Mutating an antibody Fv against a Paenibacillus transcriptional regulator

The target is a helix-turn-helix transcriptional regulator from Paenibacillus.

Target sequence: MNNNDDKGYTGVRIKEARELKRLAQEQVAVLVDTSVRHYQRIEAGQDIPNVILALEICRVLEIDPRDVEEWQDSSKRPRRRRSLE

Starting Fv, with heavy (H:) and light (L:) chains each numbered sequentially: VH: EVQLQESGPSLVKPSQTLSLTCSVTGDSVTRYVWSWIRKFPGNKLEYMGYINIFGNTGYHPSLKSRISITRDTSKNQYYLQLNSVTTEDTATYYCASETGGVWGAGTTVTVSS VL: DIVLTQSPATLSVTPGDSVSLSCRASQSIGTSLHWYQQKSHESPRLLIKYASILVSGIPSRFSGSGSGTDFTLSINSVETEDFGMYFCQQFTSSSTTFGGGTKLEIK

In silico complex, binder last:
Amino acid sequence: MNNNDDKGYTGVRIKEARELKRLAQEQVAVLVDTSVRHYQRIEAGQDIPNVILALEICRVLEIDPRDVEEWQDSSKRPRRRRSLE
Amino acid sequence: EVQLQESGPSLVKPSQTLSLTCSVTGDSVTRYVWSWIRKFPGNKLEYMGYINIFGNTGYHPSLKSRISITRDTSKNQYYLQLNSVTTEDTATYYCASETGGVWGAGTTVTVSS
Amino acid sequence: DIVLTQSPATLSVTPGDSVSLSCRASQSIGTSLHWYQQKSHESPRLLIKYASILVSGIPSRFSGSGSGTDFTLSINSVETEDFGMYFCQQFTSSSTTFGGGTKLEIK
């Protein structure tokens, strides 16, 4: 049983992190080298970025990818990055 | 490790311009979003504004007509300028990273005749 | 503007007590809320980001919860170094505001 009965999300939303960084969507798209439309779909939870783009977004926004609410859908197969360290 | 230190006058007369400097060490002033926050007597905090990594600024609406935040990459500093001060601007002024993880020690500014 | 109302204004406790501090937003802010501690003569210290994410280096007795309009900072078994002011901060869009603070003091 959770300590909080709230049915909202419990991590960080990409939009919230971008707003804290005072960046427009277009500016994030430039920094991570993707189209504005693709970034907008990712921020809206409509697309899941590949791992490289996901890590670049998190570096720019200074967030941990494990905390990103849009990527915590249980229907998605989690991928653990541990291989050839 | 990023560190911030405020500097400037501790006493300013009414109608003058308050100018404060935040010195950034440990990383470039252009890498992060920086803000100014002030704390009034009575423990009330007010967010004043920011300067982002591209040099864009945003200000609290009540201050917009008299505030300016700028930076100087060669000195690794960013600045607060607040025009036409009154005694209501008496506060402790902090520079901080916008994410809230790094704060300067604060500098107390009194506006008095 | 989004108003953050913190309650109670003052909370008097004995070390070892567990406490909850409330922050209520005048409109929904999702999880765009940070919690800070400020002790006398010190600058604020970030404790919790995005309502529930504990900042690295902050003791695990601190936790945050909530989303939308109702947020809680919890301290499990208060220690003597925990006394001081606690502020919430919201950062939606072009609006950034702080709550009025809760003073945590020794009983």

All structures and binding changes here are computed predictions, not measurements.

The first variant, L:p.Gly30Thr in CDR-L1, ranks level with the starting design. Glycine only grazes the target's Glu16, whereas threonine hydrogen-bonds to it and rests against the target's Arg13. Other contacts are lost, including a backbone hydrogen bond from L:Ser93 to the target's Arg22, which may offset the gain. The starting design remains the incumbent.

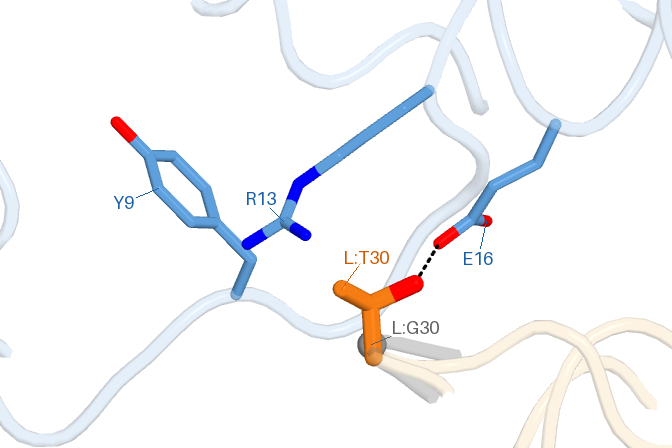
L:p.Gly30Thr with the old side chain in gray, the new one in orange, and the target's Tyr9, Arg13 and Glu16 in blue. Dashes in these pictures mark polar contacts in a single prediction; the text goes by what most predictions agree on, which may be fewer bonds.

H:p.Val33Pro, in CDR-H1, comes out ahead in the prediction. Valine lies against the target's Lys21 and Arg22. Proline keeps only Lys21, but H:Asn52 now leans on Arg22 and H:Ile53 reaches the target's Leu31. The compact, rigid ring may help the neighboring CDR-H2 settle against the target. This variant becomes the incumbent.

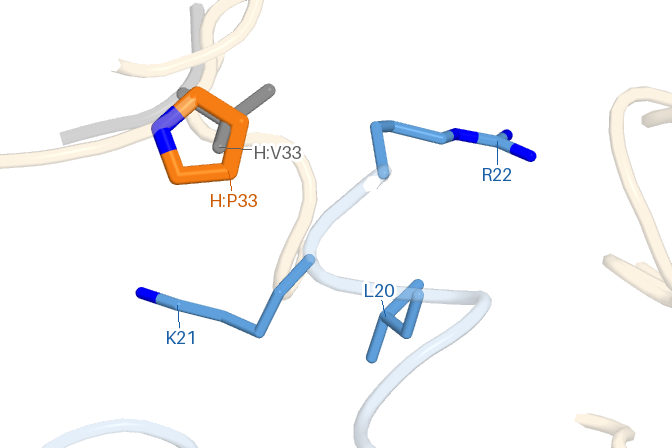
H:p.Val33Pro beside the target's Leu20, Lys21 and Arg22.

H:p.Asn56Asp, in CDR-H2, leaves predicted binding about the same. Both side chains hydrogen-bond to the target's Gln27, whose neutral amide can donate to either, so the added charge has no obvious job. The mutation is not kept.

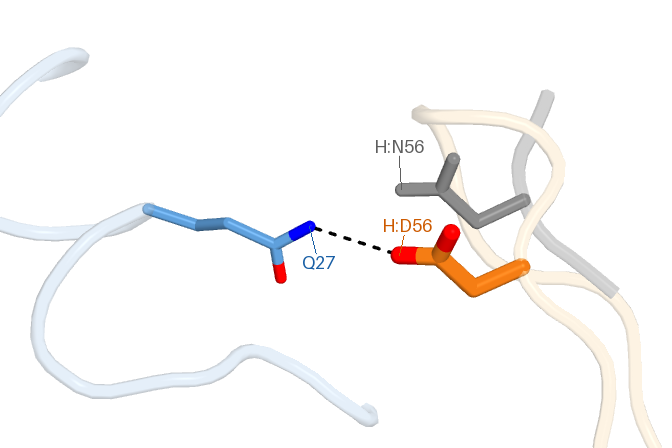
H:p.Asn56Asp beside the target's Gln27.

With H:p.Glu98Thr in CDR-H3, the variant ties with the incumbent. Glutamate forms a salt bridge with the target's Arg22, while the shorter threonine only brushes that residue and the target's Leu20. A salt bridge can be worth little once the cost of stripping water from its charges is paid, which may apply here. The incumbent stays.

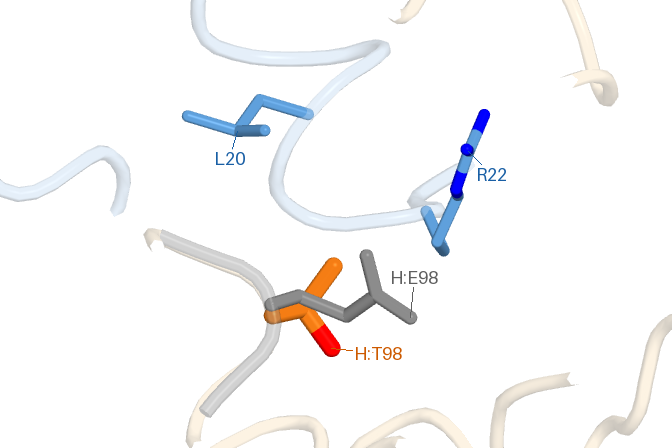
H:p.Glu98Thr beside the target's Leu20 and Arg22.

Combining H:p.Asn56Asp, L:p.Gly30Asp and L:p.Thr96Asp gives a variant that ranks lower. H:Asp56 retains the bond to the target's Gln27. L:Asp30 pairs with the target's Arg13 but sits near the like-charged Glu16. In CDR-L3, L:Asp96 turns a hydrogen bond with the target's Arg22 into a salt bridge. Since H:Glu98 already pairs with that arginine, negative charge may be crowding the site, though no single mutation can be blamed. All three are dropped.

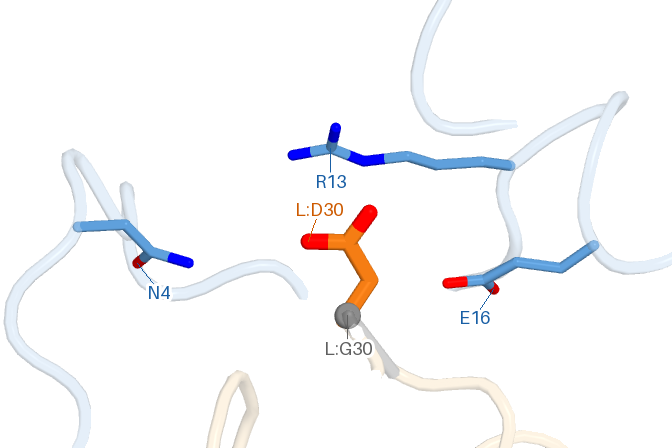
L:p.Gly30Asp with the target's Asn4, Arg13 and Glu16.

A variant carrying H:p.Tyr32Ser, H:p.Tyr50Asp and L:p.Ser32Ile underperforms badly in silico. In the incumbent, H:Tyr32 lies against the target's Glu62, H:Tyr50 lies against its Arg22, and L:Ser32 skims its Glu16. The variant cannot be placed reliably, so its contacts are unknown. Removing two aromatic rings is a plausible cause, and the set is discarded.

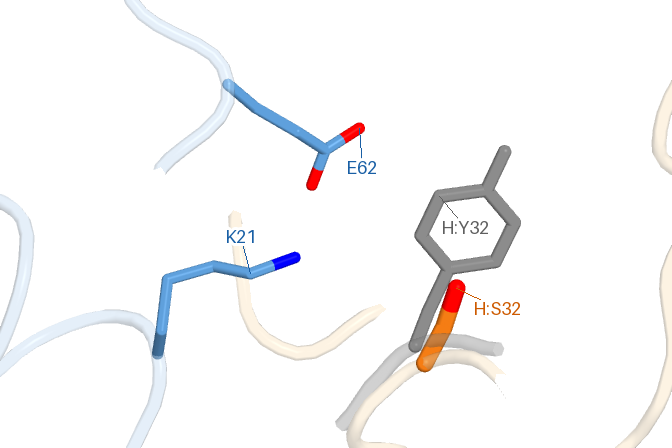
H:p.Tyr32Ser, overlaid on the incumbent's pose, with the target's Lys21 and Glu62.

Alone, L:p.Gly30Asp is on a par with the incumbent by the score. Where glycine made glancing contact with the target's Glu16, aspartate brings a like charge close, this time without the bridge to Arg13. Any repulsion seems to cost little, perhaps because the position is peripheral. Glycine stays.

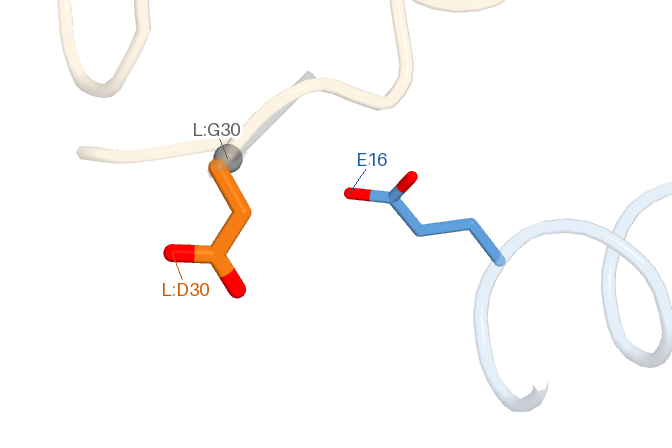
L:p.Gly30Asp beside the target's Glu16.

Predicted binding is much weaker with L:p.Tyr50Leu in CDR-L2. The tyrosine covers the target's Val12 along with Glu16, Ala17 and Leu20 on the adjacent helix, while leucine reaches only Val12. L:Ile53 also loses the target's Gly11 and Asp67, and H:Tyr32 loses Glu62, despite small gains elsewhere. This patch appears to need a broad ring, with hydrophobicity alone insufficient, so tyrosine is retained.

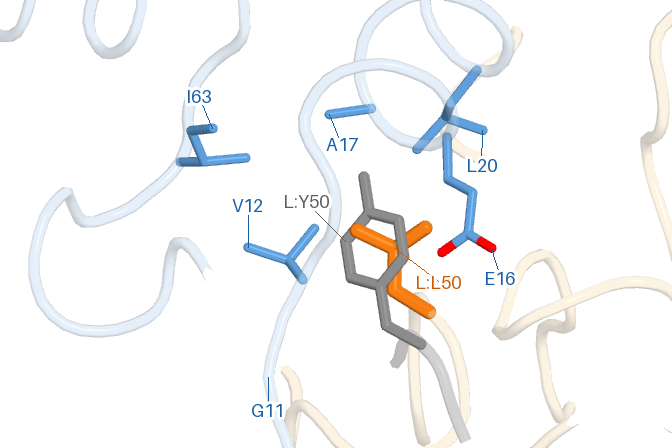
L:p.Tyr50Leu with the target's Gly11, Val12, Glu16, Ala17, Leu20 and Ile63.

Together, H:p.Tyr50Phe, H:p.Ile53Val and L:p.Thr92Asn come out behind in the prediction. H:Phe50 preserves the contact with the target's Arg22. H:Val53, a carbon shorter than isoleucine, scarcely reaches the target's Leu23 and Leu31, and L:Asn92 gives up a faint contact with its Glu19. Looser hydrophobic packing could explain the decline, but the mutations are not separated. None is kept.

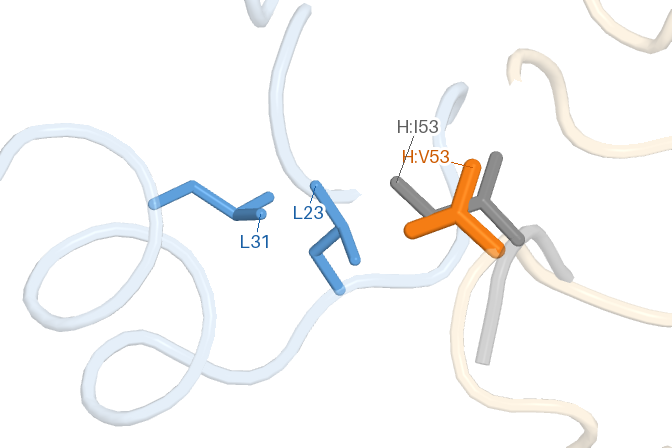
H:p.Ile53Val beside the target's Leu23 and Leu31.

The variant with H:p.Pro33Glu, L:p.Gly30Asn and L:p.Thr92Asn is far inferior by the score. It replaces the proline resting on the target's Lys21 and two light-chain residues that hardly meet its Glu16 and Glu19. Glutamate near lysine looks attractive on paper, yet no dependable binding arrangement emerges, leaving the cause open. The incumbent holds.

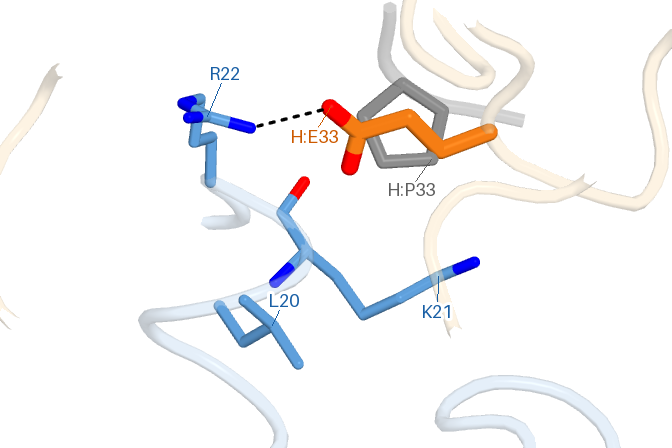
H:p.Pro33Glu with the target's Leu20, Lys21 and Arg22.

H:p.Asn56Pro, L:p.Thr31Asn and L:p.Phe91Leu together rank much lower. The original residues all make contacts: H:Asn56 bonds to the target's Gln27, L:Thr31 bonds to its Glu16 through backbone and side chain, and L:Phe91 presses against its Leu20. Proline cannot supply asparagine's side-chain bond, and leucine offers less surface than phenylalanine. With the variant's placement uncertain, these remain possible explanations only. The set is rejected.

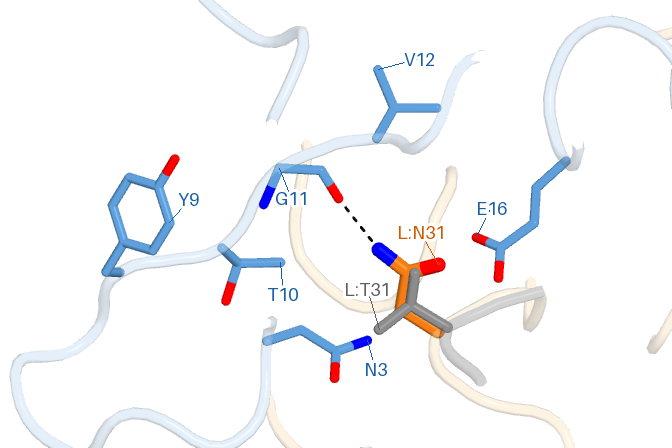
L:p.Thr31Asn with the target's Asn3, Tyr9, Thr10, Gly11, Val12 and Glu16.

By itself, H:p.Tyr50Ile makes predicted binding far weaker. Tyrosine lies against the target's Arg22, and with isoleucine the model finds no trustworthy complex. An aromatic face suits arginine's flat, charged group in a way a branched aliphatic chain cannot. That reading fits the earlier variants, where phenylalanine held the contact and aspartate gave no reliable complex. Tyrosine stays.

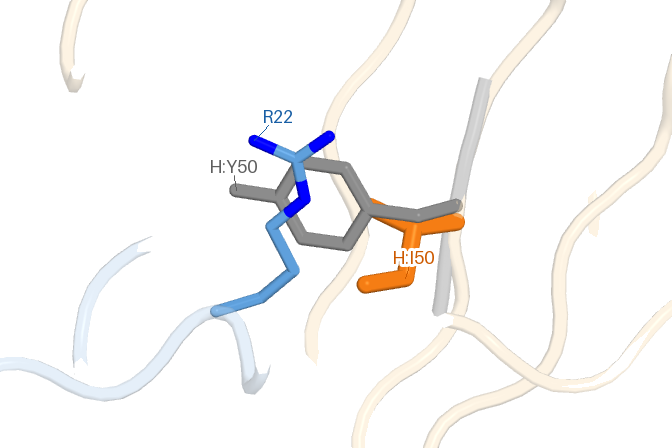
H:p.Tyr50Ile, overlaid on the incumbent's pose, beside the target's Arg22.

The combination of H:p.Glu98Thr, L:p.Gly30Asp and L:p.Thr96Asp outperforms the incumbent in silico. The salt bridge to the target's Arg22 passes from H:Glu98 to L:Asp96, while H:Thr98 rests against Arg22 and hydrogen-bonds to the backbone of the target's Leu20. L:Asp30 only skirts Arg13 and Glu16. Elsewhere, H:Asn52 gains the target's Gln27, L:His34 its Leu20, and L:Phe91 its Glu16.

The first two mutations were each neutral alone, and the two light-chain aspartates fared worse alongside H:Glu98 and H:Asp56. This suggests that Arg22 is better served by one acidic partner than two, although the comparison does not isolate that effect. All three mutations join H:Pro33 in the new incumbent.

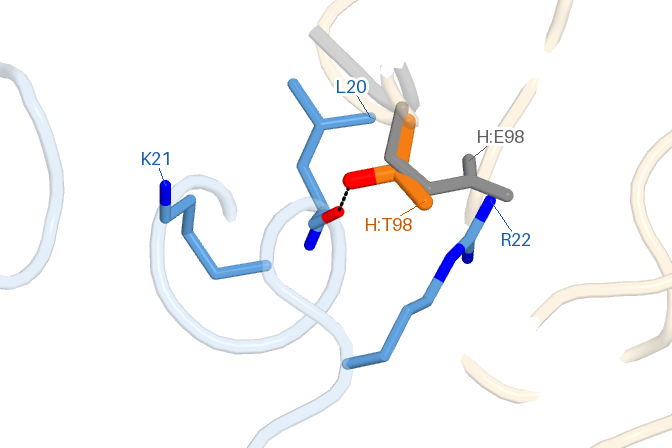
H:p.Glu98Thr with the target's Leu20, Lys21 and Arg22.

Adding H:p.Pro33Thr, L:p.Phe91Tyr and L:p.Asp96Asn leaves the ranking essentially unchanged. H:Thr33 keeps contact with the target's Lys21 and adds a hydrogen bond to its backbone. L:Tyr91 holds the target's Leu20 but lets go of Glu16. L:Asn96 gives up the salt bridge to the target's Arg22, which also loses H:Tyr47 and H:Thr98. Gains and losses may cancel, and the incumbent is retained.

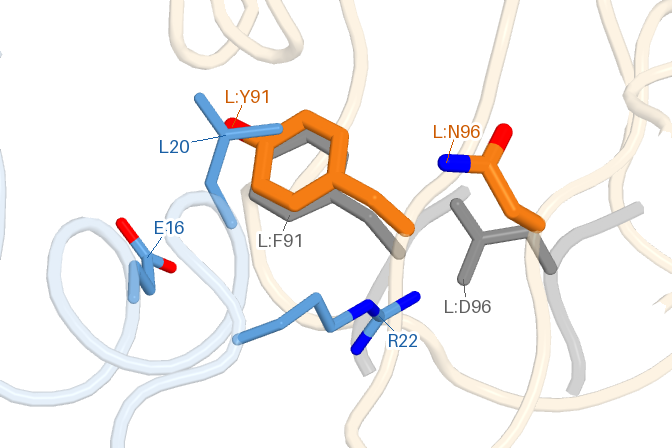
L:p.Phe91Tyr and L:p.Asp96Asn with the target's Glu16, Leu20 and Arg22.

On this new background, H:p.Asn56Asp again draws level in the prediction. The hydrogen bond to the target's Gln27 persists, supporting the idea that either side chain serves. Asparagine stays.

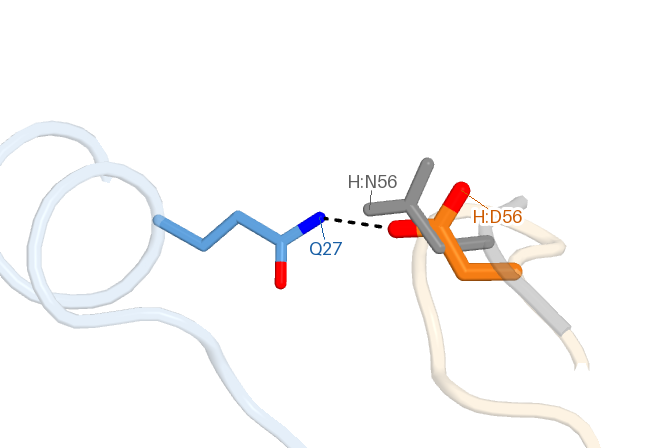
H:p.Asn56Asp next to the target's Gln27.

L:p.Phe91Lys, in CDR-L3, falls far behind in the prediction. Phenylalanine lies against the target's Glu16 and Leu20. Lysine still meets Leu20 but brings its positive charge close to the target's Arg22. The hydrogen bonds from H:Tyr47 to Arg22 and from H:Thr98 to Leu20 disappear, as does H:Tyr32's contact with Glu62. Repulsion and the missing ring probably both contribute, so phenylalanine is kept.

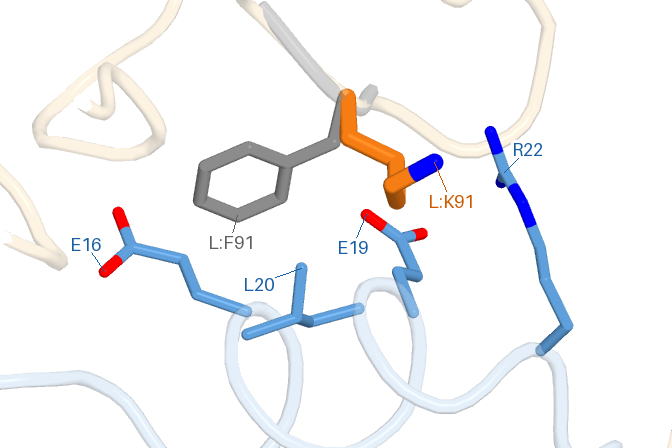
L:p.Phe91Lys with the target's Glu16, Glu19, Leu20 and Arg22.

A variant with H:p.Pro33Lys, H:p.Tyr50Leu and H:p.Thr99Ser is markedly inferior by the score. The original residues contact the target's Lys21, Arg22 and Leu20, respectively, but the new ones cannot be located with confidence. Losing the H:Tyr50 ring could suffice, given the isoleucine result, and a lysine facing Lys21 may add repulsion. The incumbent stands.

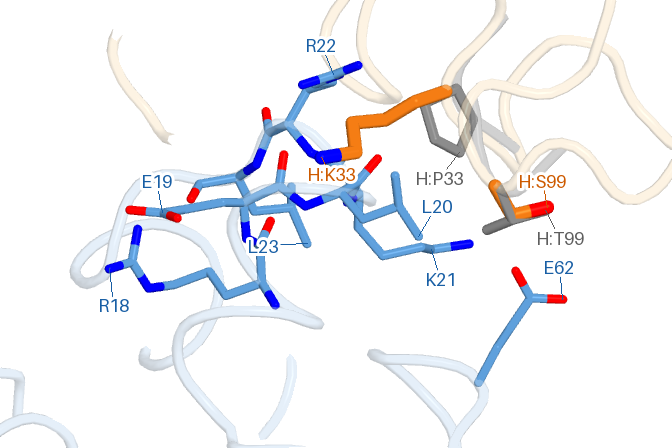
H:p.Pro33Lys and H:p.Thr99Ser, overlaid on the incumbent's pose, with target residues including Leu20, Lys21, Arg22 and Glu62.

The best design overall carries H:p.Val33Pro, H:p.Glu98Thr, L:p.Gly30Asp and L:p.Thr96Asp. It ranks higher than the start, and its interface is predicted with confidence.

Final Fv: VH: EVQLQESGPSLVKPSQTLSLTCSVTGDSVTRYPWSWIRKFPGNKLEYMGYINIFGNTGYHPSLKSRISITRDTSKNQYYLQLNSVTTEDTATYYCASTTGGVWGAGTTVTVSS VL: DIVLTQSPATLSVTPGDSVSLSCRASQSIDTSLHWYQQKSHESPRLLIKYASILVSGIPSRFSGSGSGTDFTLSINSVETEDFGMYFCQQFTSSSDTFGGGTKLEIK

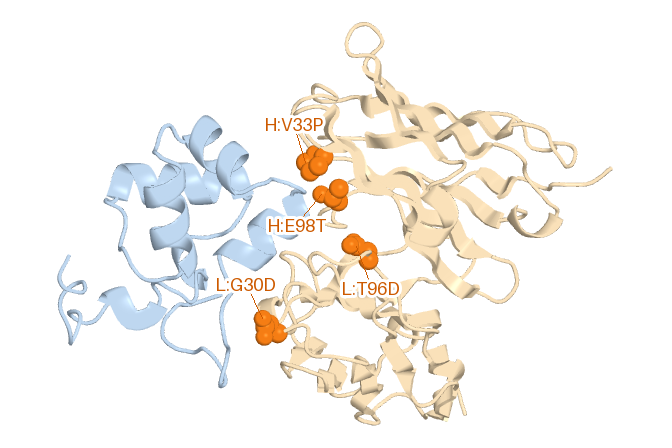
The whole final complex, with the target in pale blue, the binder in pale orange, and side chains that differ from the start as orange spheres.

The predictions favor a binder built around the target's Arg22 and the helical surface from Glu16 to Leu20. At Arg22, they favor the aromatic ring of H:Tyr50, hydrogen bonds from H:Tyr47 and H:Asn52, and L:Asp96 paired with a neutral H:Thr98, though a salt bridge is not indispensable. Along the helix, they favor broad rings at L:Tyr50 and L:Phe91, with L:Thr31 bonding to Glu16.

Around this core, the favored design sets a compact, uncharged H:Pro33 against the target's Lys21, and the hydrophobic H:Ile53 and H:Phe54 against its Leu23 and Leu31. The target's Gln27 accepts either asparagine or aspartate at H:56, and L:30 tolerates glycine, threonine or aspartate. The predictions argue most clearly against replacing either chain's Tyr50 with an aliphatic residue and against putting lysine at L:91, near Arg22. More tentatively, because the evidence comes from combined mutations, they disfavor two acids around Arg22, a long charged side chain at H:33, and a shorter one at H:53.